The binder covers a largely hydrophobic patch on an archaeal methylated-DNA–protein-cysteine methyltransferase, a DNA repair protein. The patch brings together the target's N-terminal loop, the helix that follows it, a helical stretch further along and the C-terminal end, with charged side chains around the rim.

Target sequence: MGKLKYSTLKEITYTLLQLVPIGKVTTYKLLSEIVGKSPRLIGKVLAENKEIIVIPCHRVIKHSGDIGGYSLGIEFKKKLLEIEGLKICKIGNKLVVSKKNIVNLKEILELR

The starting binder, a three-helix miniprotein of 75 residues: MLKFSLELIEKYRNGDLSASDLKKLFKETLDFIKKNNISTKIKLVILKLFIAIAKDIDKSVYKEIKKEYEKIKKQ

Backbone model:
Amino acid sequence: MGKLKYSTLKEITYTLLQLVPIGKVTTYKLLSEIVGKSPRLIGKVLAENKEIIVIPCHRVIKHSGDIGGYSLGIEFKKKLLEIEGLKICKIGNKLVVSKKNIVNLKEILELR
Amino acid sequence: MLKFSLELIEKYRNGDLSASDLKKLFKETLDFIKKNNISTKIKLVILKLFIAIAKDIDKSVYKEIKKEYEKIKKQ
């Protein structure tokens, strides 16, 4: 029986992101639940992405709708999401998208 | 009906995935994706999940899954 290797964790996470279409996002929380690792570790995995754009780590946001941080900076993440058709609002110190844009990866994997 | 992909990941992360479990889940998944109207992109993503995990579990099953992946990619 194999145990979860970090390299395999990265491959699973990056592969799951390819289910998130342009103009939609997923969350650290949903990825954490599927992969079975903390959202902090998911964030580390996403920060290590060397194929930016091809592996759309910019489409991962906080469950609250806060777009959160990005390896190339939050302003670049905002620009990528806006190019993909998302409307981003500033609420206080946070950049936020509507939760309507969150794809439920569990439903895609279970229901189609 | 793609619950096999979540079962695969759950069993793998818990250390409960045998080579026979992997092969059974692969066969069930392959049957499902061939019988249903699922986009090629989603088929390939599902098979990539199986490939990533199979590499760590059983080389023979890994090779079998990779053959199916390449077939579908050529379509």

Binder helix 1 lies across target Leu4, Ile12, Ile34 and Leu109, while helix 3 runs along the target helix bearing Glu11, Ile12, Thr15, Leu16 and Leu19. Every structure and every shift in binding described here comes from computation, not experiment. Each round changes the incumbent, the best design so far, and is judged against it.

## Round 1: positions 48 and 52

In binder helix 3, lysine 48 goes to isoleucine and alanine 52 to tyrosine. Lys48 hydrogen-bonds to target Gln18, and Ala52 rests against target Glu11. The pair is predicted to be severely damaging. No reliable pose emerges, so we can only guess whether the missing hydrogen-bond donor or the bulky ring matters more.

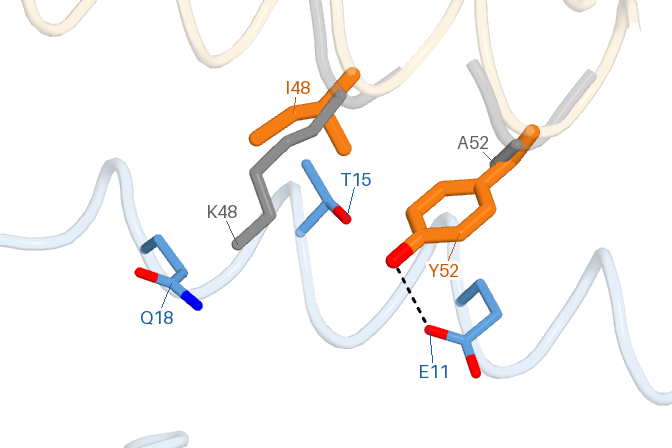
Lysine 48 to isoleucine and alanine 52 to tyrosine near target Glu11, Thr15 and Gln18, with old side chains gray, new ones orange and target residues blue. Each close-up shows one of several predicted models, with close polar atoms joined by dashes; the text follows the consensus of the predictions, so the two can differ.

## Round 2: positions 9 and 16

Next come isoleucine 9 to aspartate, in helix 1, and aspartate 16 to asparagine, in the following loop. Ile9 sits against target Ile34; Asp16 has no lasting target contact. Computed binding goes down sharply, and the binder cannot be placed with confidence. I suspect the cost of putting a carboxylate against a hydrocarbon surface, though the changes are not separated.

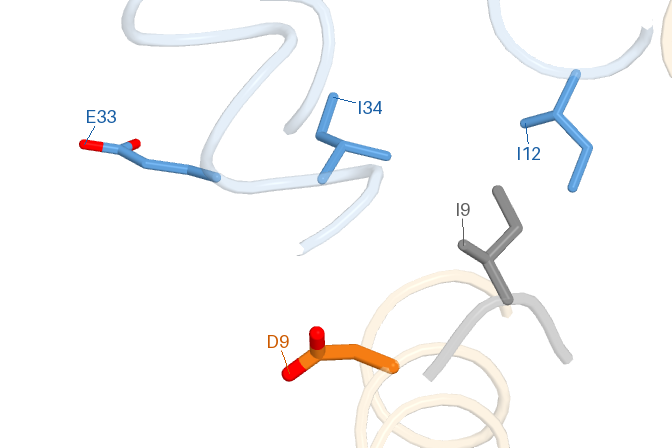
Isoleucine 9 to aspartate, with the variant overlaid on the earlier pose, beside target Ile12, Glu33 and Ile34.

## Round 3: positions 32 and 52

Phenylalanine 32 to tyrosine, in helix 2, is paired with alanine 52 to leucine. Phe32 makes no consistent target contact, and Ala52 reaches only target Glu11. This is predicted to be advantageous, and the variant becomes the incumbent.

Tyr32 lies against target Leu111 and hydrogen-bonds to its backbone, while Leu52 spans target Glu11 and Ile12. Binder Ile46 also picks up target Leu111 and binder Lys48 meets target Thr15, although binder Lys55 loses its salt bridge to target Glu11. Fuller coverage of hydrophobic surface probably explains the gain, and either change could supply it.

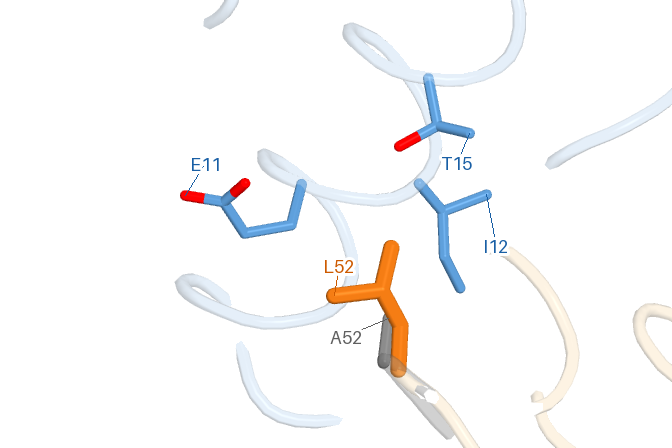
Alanine 52 to leucine beside target Glu11, Ile12 and Thr15.

## Round 4: positions 56 and 57

At the end of helix 3, aspartate 56 goes to tryptophan and isoleucine 57 to leucine. Asp56 leans on target Lys5 and forms a salt bridge with it; Ile57 has no steady partner on the target. The result is a large predicted loss, without a trustworthy pose. An indole cannot pair with the lysine's charge and may be too big here, but Leu57 could share the blame.

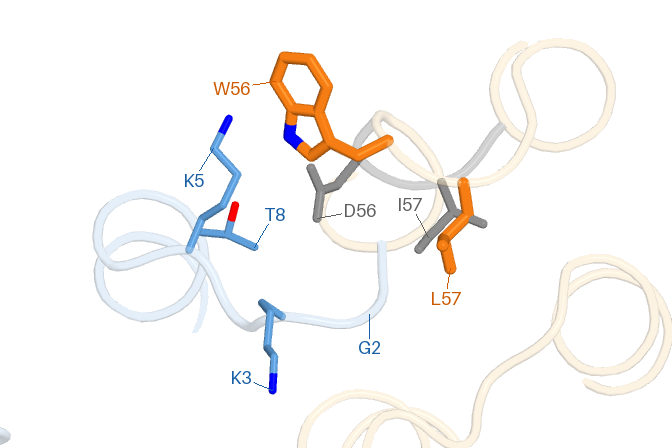
Aspartate 56 to tryptophan and isoleucine 57 to leucine near target Gly2, Lys3, Lys5 and Thr8.

## Round 5: positions 13 and 45

The changes are arginine 13 to leucine in helix 1 and valine 45 to isoleucine in helix 3. Arg13 hydrogen-bonds to the backbone of target Glu33 and Ile34 and touches Gly36; Val45 nestles against target Thr15 and Leu19. Together they are predicted to be very harmful. With no dependable pose the cause stays open, though either branched side chain might fit its site poorly.

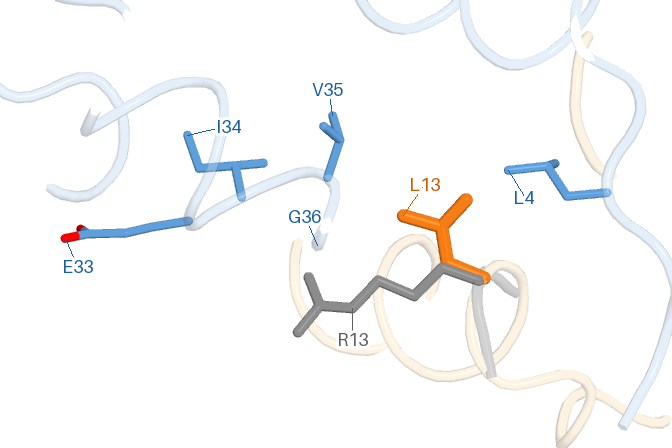
Arginine 13 to leucine among target Leu4, Glu33, Ile34, Val35 and Gly36.

## Round 6: positions 13 and 52

Now it is arginine 13 to methionine, with leucine 52 to methionine. The arginine holds the target backbone at Glu33 and Ile34, and the leucine covers target Glu11 and Ile12. Computed binding goes down steeply. Met13 trades the hydrogen bonds for contact with target Leu4, Ile12 and Val35, while Met52 keeps the leucine's partners and adds target Thr15. Both look reasonable, so the contacts do not explain the loss.

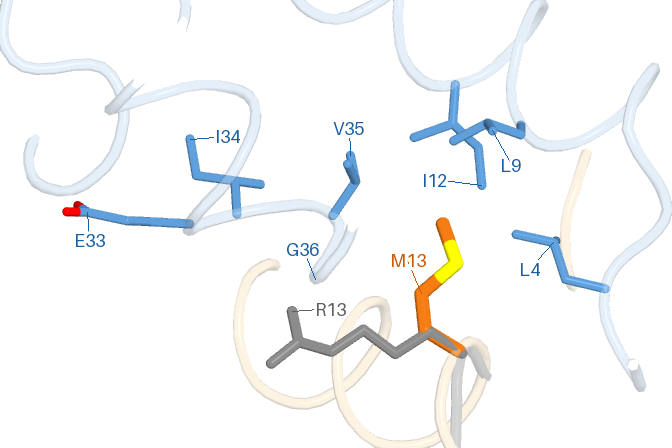
Arginine 13 to methionine among target Leu4, Leu9, Ile12 and Glu33 through Gly36.

## Round 7: positions 32 and 48

This round takes tyrosine 32 to leucine and lysine 48 to methionine. Tyr32 both touches and hydrogen-bonds to target Leu111; Lys48 lies on target Thr15. The outcome is a predicted loss. Both replacements keep the packing, and binder Ile38 and Ile42 gain target Leu111 and Ile108, respectively. The hydrogen bond is gone, however, as is a positive charge, and either might matter.

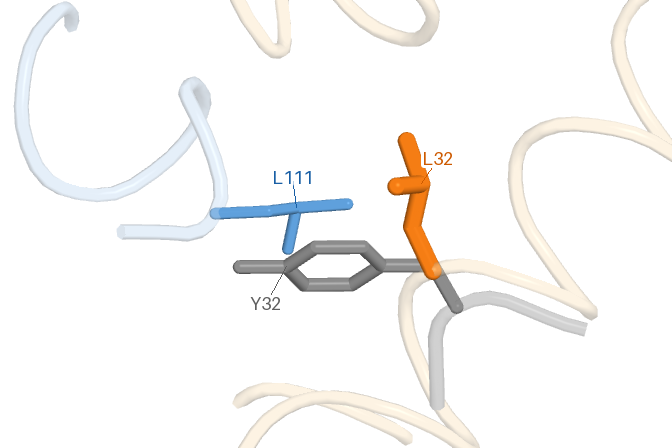
Tyrosine 32 to leucine beside target Leu111.

## Round 8: position 5

Serine 5 to valine alters a helix 1 residue that rests on target Leu109. The change is predicted to be tolerated, with no real gain, so the incumbent stays. Val5 only grazes the leucine, and binder Arg13 drops its hydrogen bond to target Glu33. The extra hydrophobicity apparently finds little to bury.

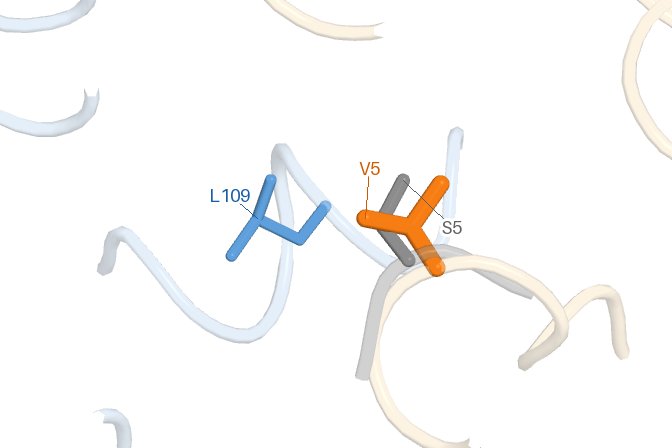
Serine 5 to valine next to target Leu109.

## Round 9: positions 13 and 48

Arginine 13 to valine comes with lysine 48 to threonine. The old side chains contact the target's Glu33–Gly36 stretch and Thr15, respectively. A heavy predicted loss follows, and no convincing complex forms. Both replacements are short and beta-branched, so they may fall short of the target while also weakening their helices.

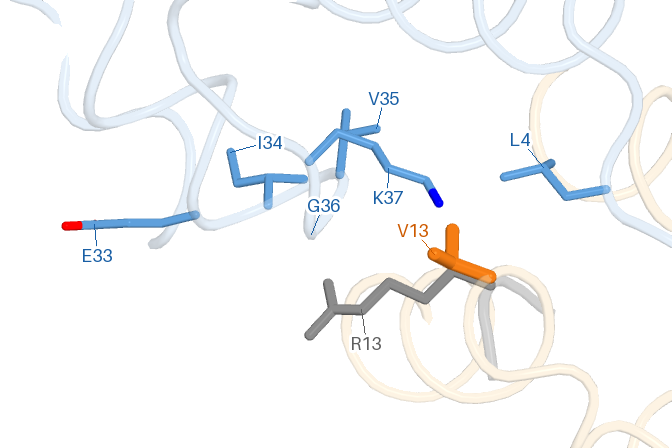
Arginine 13 to valine near target Leu4 and Glu33 through Lys37.

## Round 10: positions 5 and 56

Here serine 5 goes to lysine and aspartate 56 to tyrosine. Ser5 touches target Leu109, and Asp56 pairs with target Lys5. The combination is predicted to be strongly damaging.

The new lysine reaches target Leu109 and Leu111 and hydrogen-bonds to the Leu109 backbone, but Tyr56 merely brushes target Lys5 and Thr8. Binder Leu6 loses target Leu109, and binder Arg13 loses both backbone hydrogen bonds. Helix 1 may be displaced by the longer side chain, on top of the lost salt bridge.

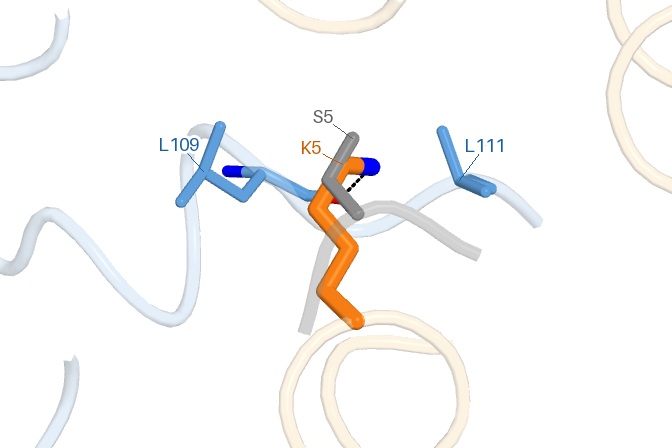
Serine 5 to lysine beside target Leu109 and Leu111.

## Round 11: positions 9 and 18

Isoleucine 9 to valine shortens a side chain lying on target Ile34, and serine 18 to threonine alters a loop residue with no regular target contact. Computed binding goes down. Val9 still meets target Ile34 and Thr18 remains uninvolved, while binder Arg13 loses its bond to target Glu33. A looser fit at position 9 is plausible, though not isolated.

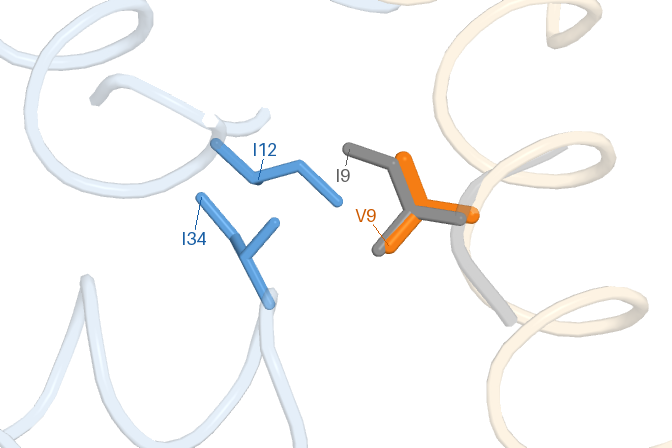
Isoleucine 9 to valine near target Ile12 and Ile34.

## Round 12: position 13

Arginine 13 to methionine is now made alone, replacing the side chain that bonds to the backbone of target Glu33 and Ile34. It is predicted to be helpful, and Met13 joins Tyr32 and Leu52 in the new incumbent.

The methionine settles among target Leu4, Ile12 and Val35, although binder Asp56 loses its salt bridge. Burying a flexible, unbranched chain in this hydrophobic hollow seems worth more than the arginine's hydrogen bonds. It also points to Met52, at least in that pairing, as the trouble in round 6.

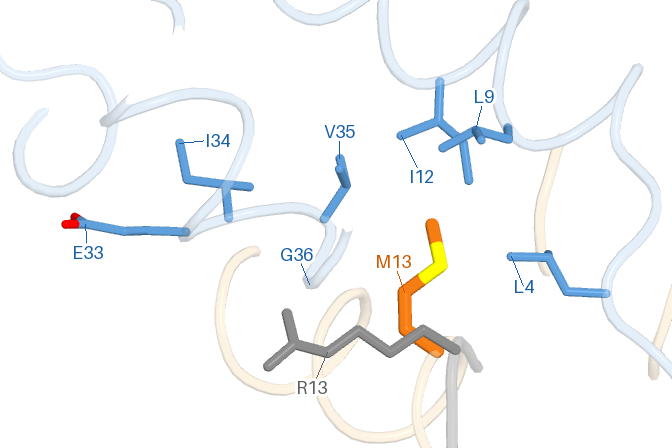
Arginine 13 to methionine, shown with target Leu4, Leu9, Ile12 and Glu33 through Gly36.

## Round 13: positions 1 and 12

Methionine 1 to leucine is combined with tyrosine 12 to asparagine. The terminal Met1 hardly reaches target Arg112, whereas Tyr12, in helix 1, covers target Leu4, Thr8 and Ile12. These changes are predicted to be highly harmful, and the pose becomes uncertain. The likelier culprit is Asn12, a small polar group replacing a broad ring over hydrophobic surface.

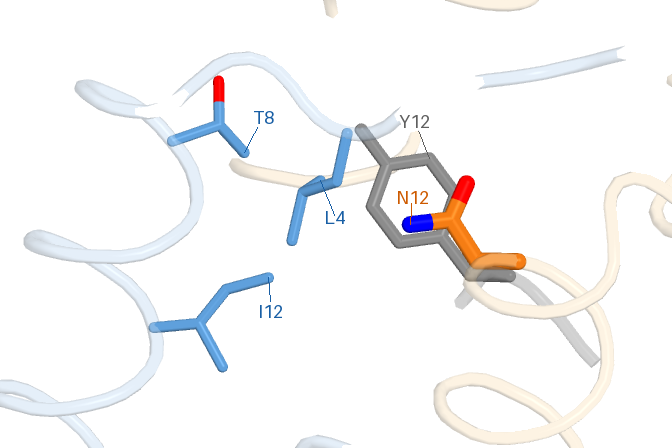
Tyrosine 12 to asparagine beside target Leu4, Thr8 and Ile12.

## Round 14: positions 2 and 55

Leucine 2 goes to asparagine in the N-terminal loop, and lysine 55 to arginine in helix 3. In the incumbent, Leu2 only skims target Glu110 and Leu111, and Lys55 has no stable target contact. Computed binding goes up substantially, and both changes are carried forward.

Asn2 rests on target Leu111, and Arg55 forms a salt bridge with target Glu11. Binder Asp56 regains its bridge to target Lys5, while binder Tyr32 gives up its hydrogen bond. Arginine's reach and broad guanidinium plausibly suit the glutamate better, but Asn2 may contribute too.

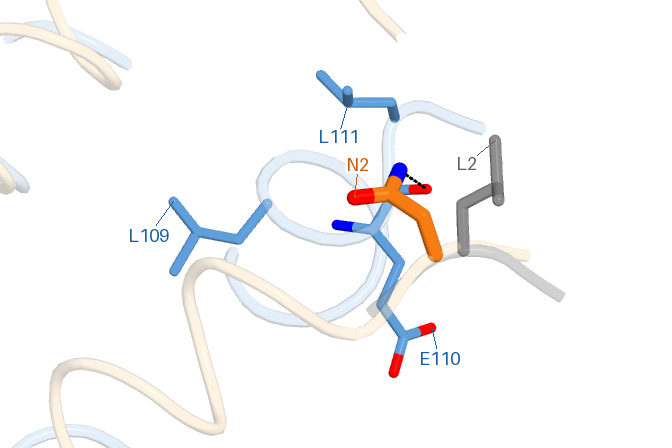
Leucine 2 to asparagine near target Leu109, Glu110 and Leu111.

## Round 15: positions 1 and 14

We next have methionine 1 to glutamine and asparagine 14 to lysine. Met1 now lies against target Glu110; Asn14, in helix 1, has no persistent target contact. The pair is predicted to be harmless but no better, and is not kept. Gln1 just brushes target Glu110 and Arg112, Lys14 finds no partner, and binder Asp56's salt bridge lapses. Both positions seem peripheral.

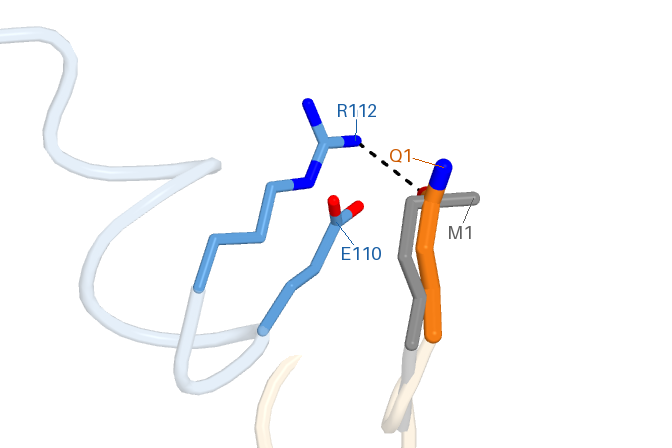
Methionine 1 to glutamine near target Glu110 and Arg112.

## Round 16: positions 9 and 13

Isoleucine 9 to valine returns, with methionine 13 to glycine. Ile9 touches target Ile34, and Met13 sits among target Leu4, Leu9, Ile12 and Val35. This gives a predicted loss. Val9 keeps its contact, Gly13 makes a backbone hydrogen bond to target Lys37, and binder Ser5 and Tyr12 gain bonds to the target backbone. These probably cannot pay for an emptied hollow, although Val9 also featured in an earlier loss.

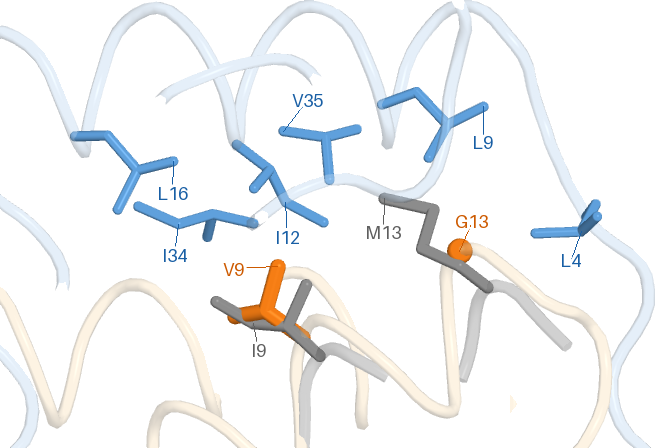
Isoleucine 9 to valine and methionine 13 to glycine among target Leu4, Leu9, Ile12, Leu16, Ile34 and Val35.

## Round 17: position 5

Serine 5 to tryptophan is the sole change, at the helix 1 contact with target Leu109. It is predicted to be severely damaging. Trp5 touches target Leu109 and Leu111, but binder Ile46 loses its hold on Leu111. The ring probably crowds an existing contact, consistent with valine being tolerated here and lysine appearing in a losing pair.

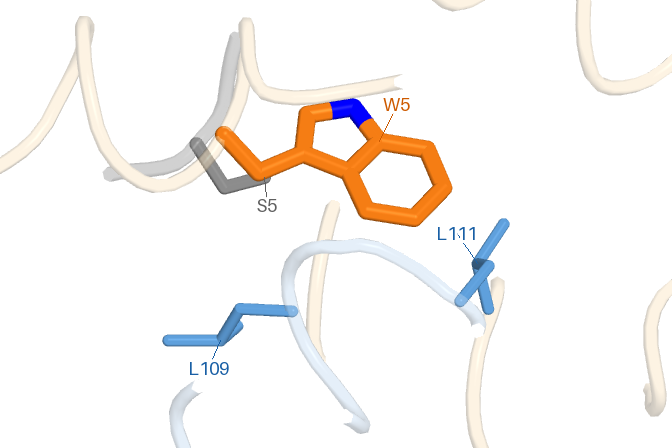
Serine 5 to tryptophan against target Leu109 and Leu111.

## Round 18: positions 6 and 46

Leucine 6 to methionine, in helix 1, accompanies isoleucine 46 to phenylalanine, in helix 3. Leu6 contacts target Ile34, Leu109 and Glu110; Ile46 contacts target Leu111. Computed binding goes down a long way.

Met6 loses target Glu110, while Phe46 adds target Leu109. Binder Ser5, Met13 and Val45 lose target Leu109, Leu9 and Thr15, respectively. Such scattered losses suggest that the new shapes unseat the helices, though neither is tested alone.

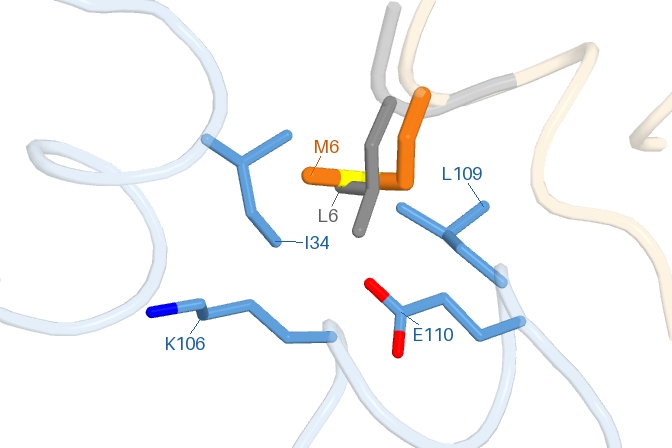
Leucine 6 to methionine among target Ile34, Lys106, Leu109 and Glu110.

## Round 19: positions 3 and 10

Lysine 3 goes to serine in the N-terminal loop, and glutamate 10 to histidine in helix 1. Lys3 scarcely touches target Glu110, and Glu10 has no steady target contact. The changes are predicted to be tolerated, without improvement, and the incumbent stands. Ser3 has no lasting partner, while His10 hydrogen-bonds to the backbone of target Glu33 and Ile34. Those bonds may simply replace ones to water.

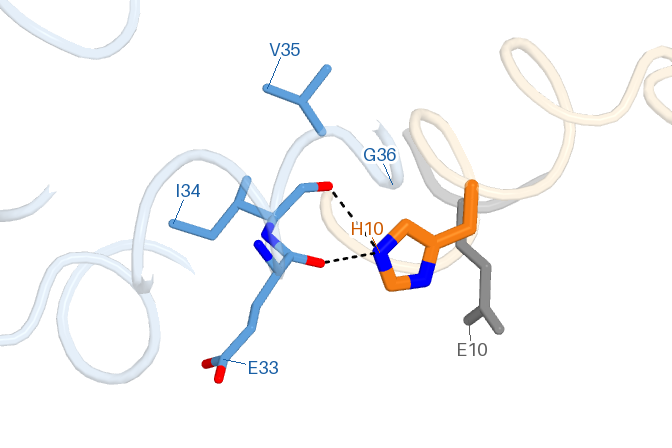
Glutamate 10 to histidine beside target Glu33, Ile34, Val35 and Gly36.

## What the target wants

The best design is that of round 14, carrying Asn2, Met13, Tyr32, Leu52 and Arg55. Its interface is modelled with confidence and represents a large predicted gain over the start.

Final sequence: MNKFSLELIEKYMNGDLSASDLKKLFKETLDYIKKNNISTKIKLVILKLFILIARDIDKSVYKEIKKEYEKIKKQ

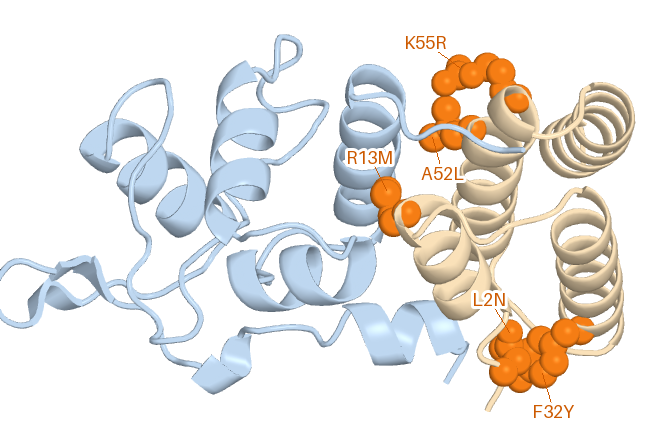
The whole final complex, with the target pale blue, the binder pale orange and side chains that differ from the start as orange spheres.

The predictions favor a closely fitted hydrophobic center. From binder helix 1, Leu6 and Ile9 cover target Ile34, the ring of Tyr12 covers target Leu4, Thr8 and Ile12, and a flexible Met13 fills the hollow beside target Val35. From helix 3, Val45, Leu49, Leu52 and Ile53 supply medium-sized aliphatic groups along the target helix from Glu11 to Leu19. Binder Tyr32 and Ile46 close around target Leu111.

At the rim, the models favor complementary charges: binder Arg55 facing target Glu11, and binder Asp56 facing target Lys5, although the latter bridge comes and goes. Binder Lys48 is worth retaining, since every pair that replaces it loses, while positions 1, 3, 10 and 14 appear forgiving.

The clearest things to avoid are bulk at binder position 5 and methionine at 52. On evidence from paired changes, the predictions also disfavor small or polar residues at 9 and 12, aromatics at 46 and 56, and leucine, valine or glycine in place of Met13. Extra hydrogen bonds are no guarantee of a predicted gain, and hydrophobic side chains seem to help only where the target has room for their shape.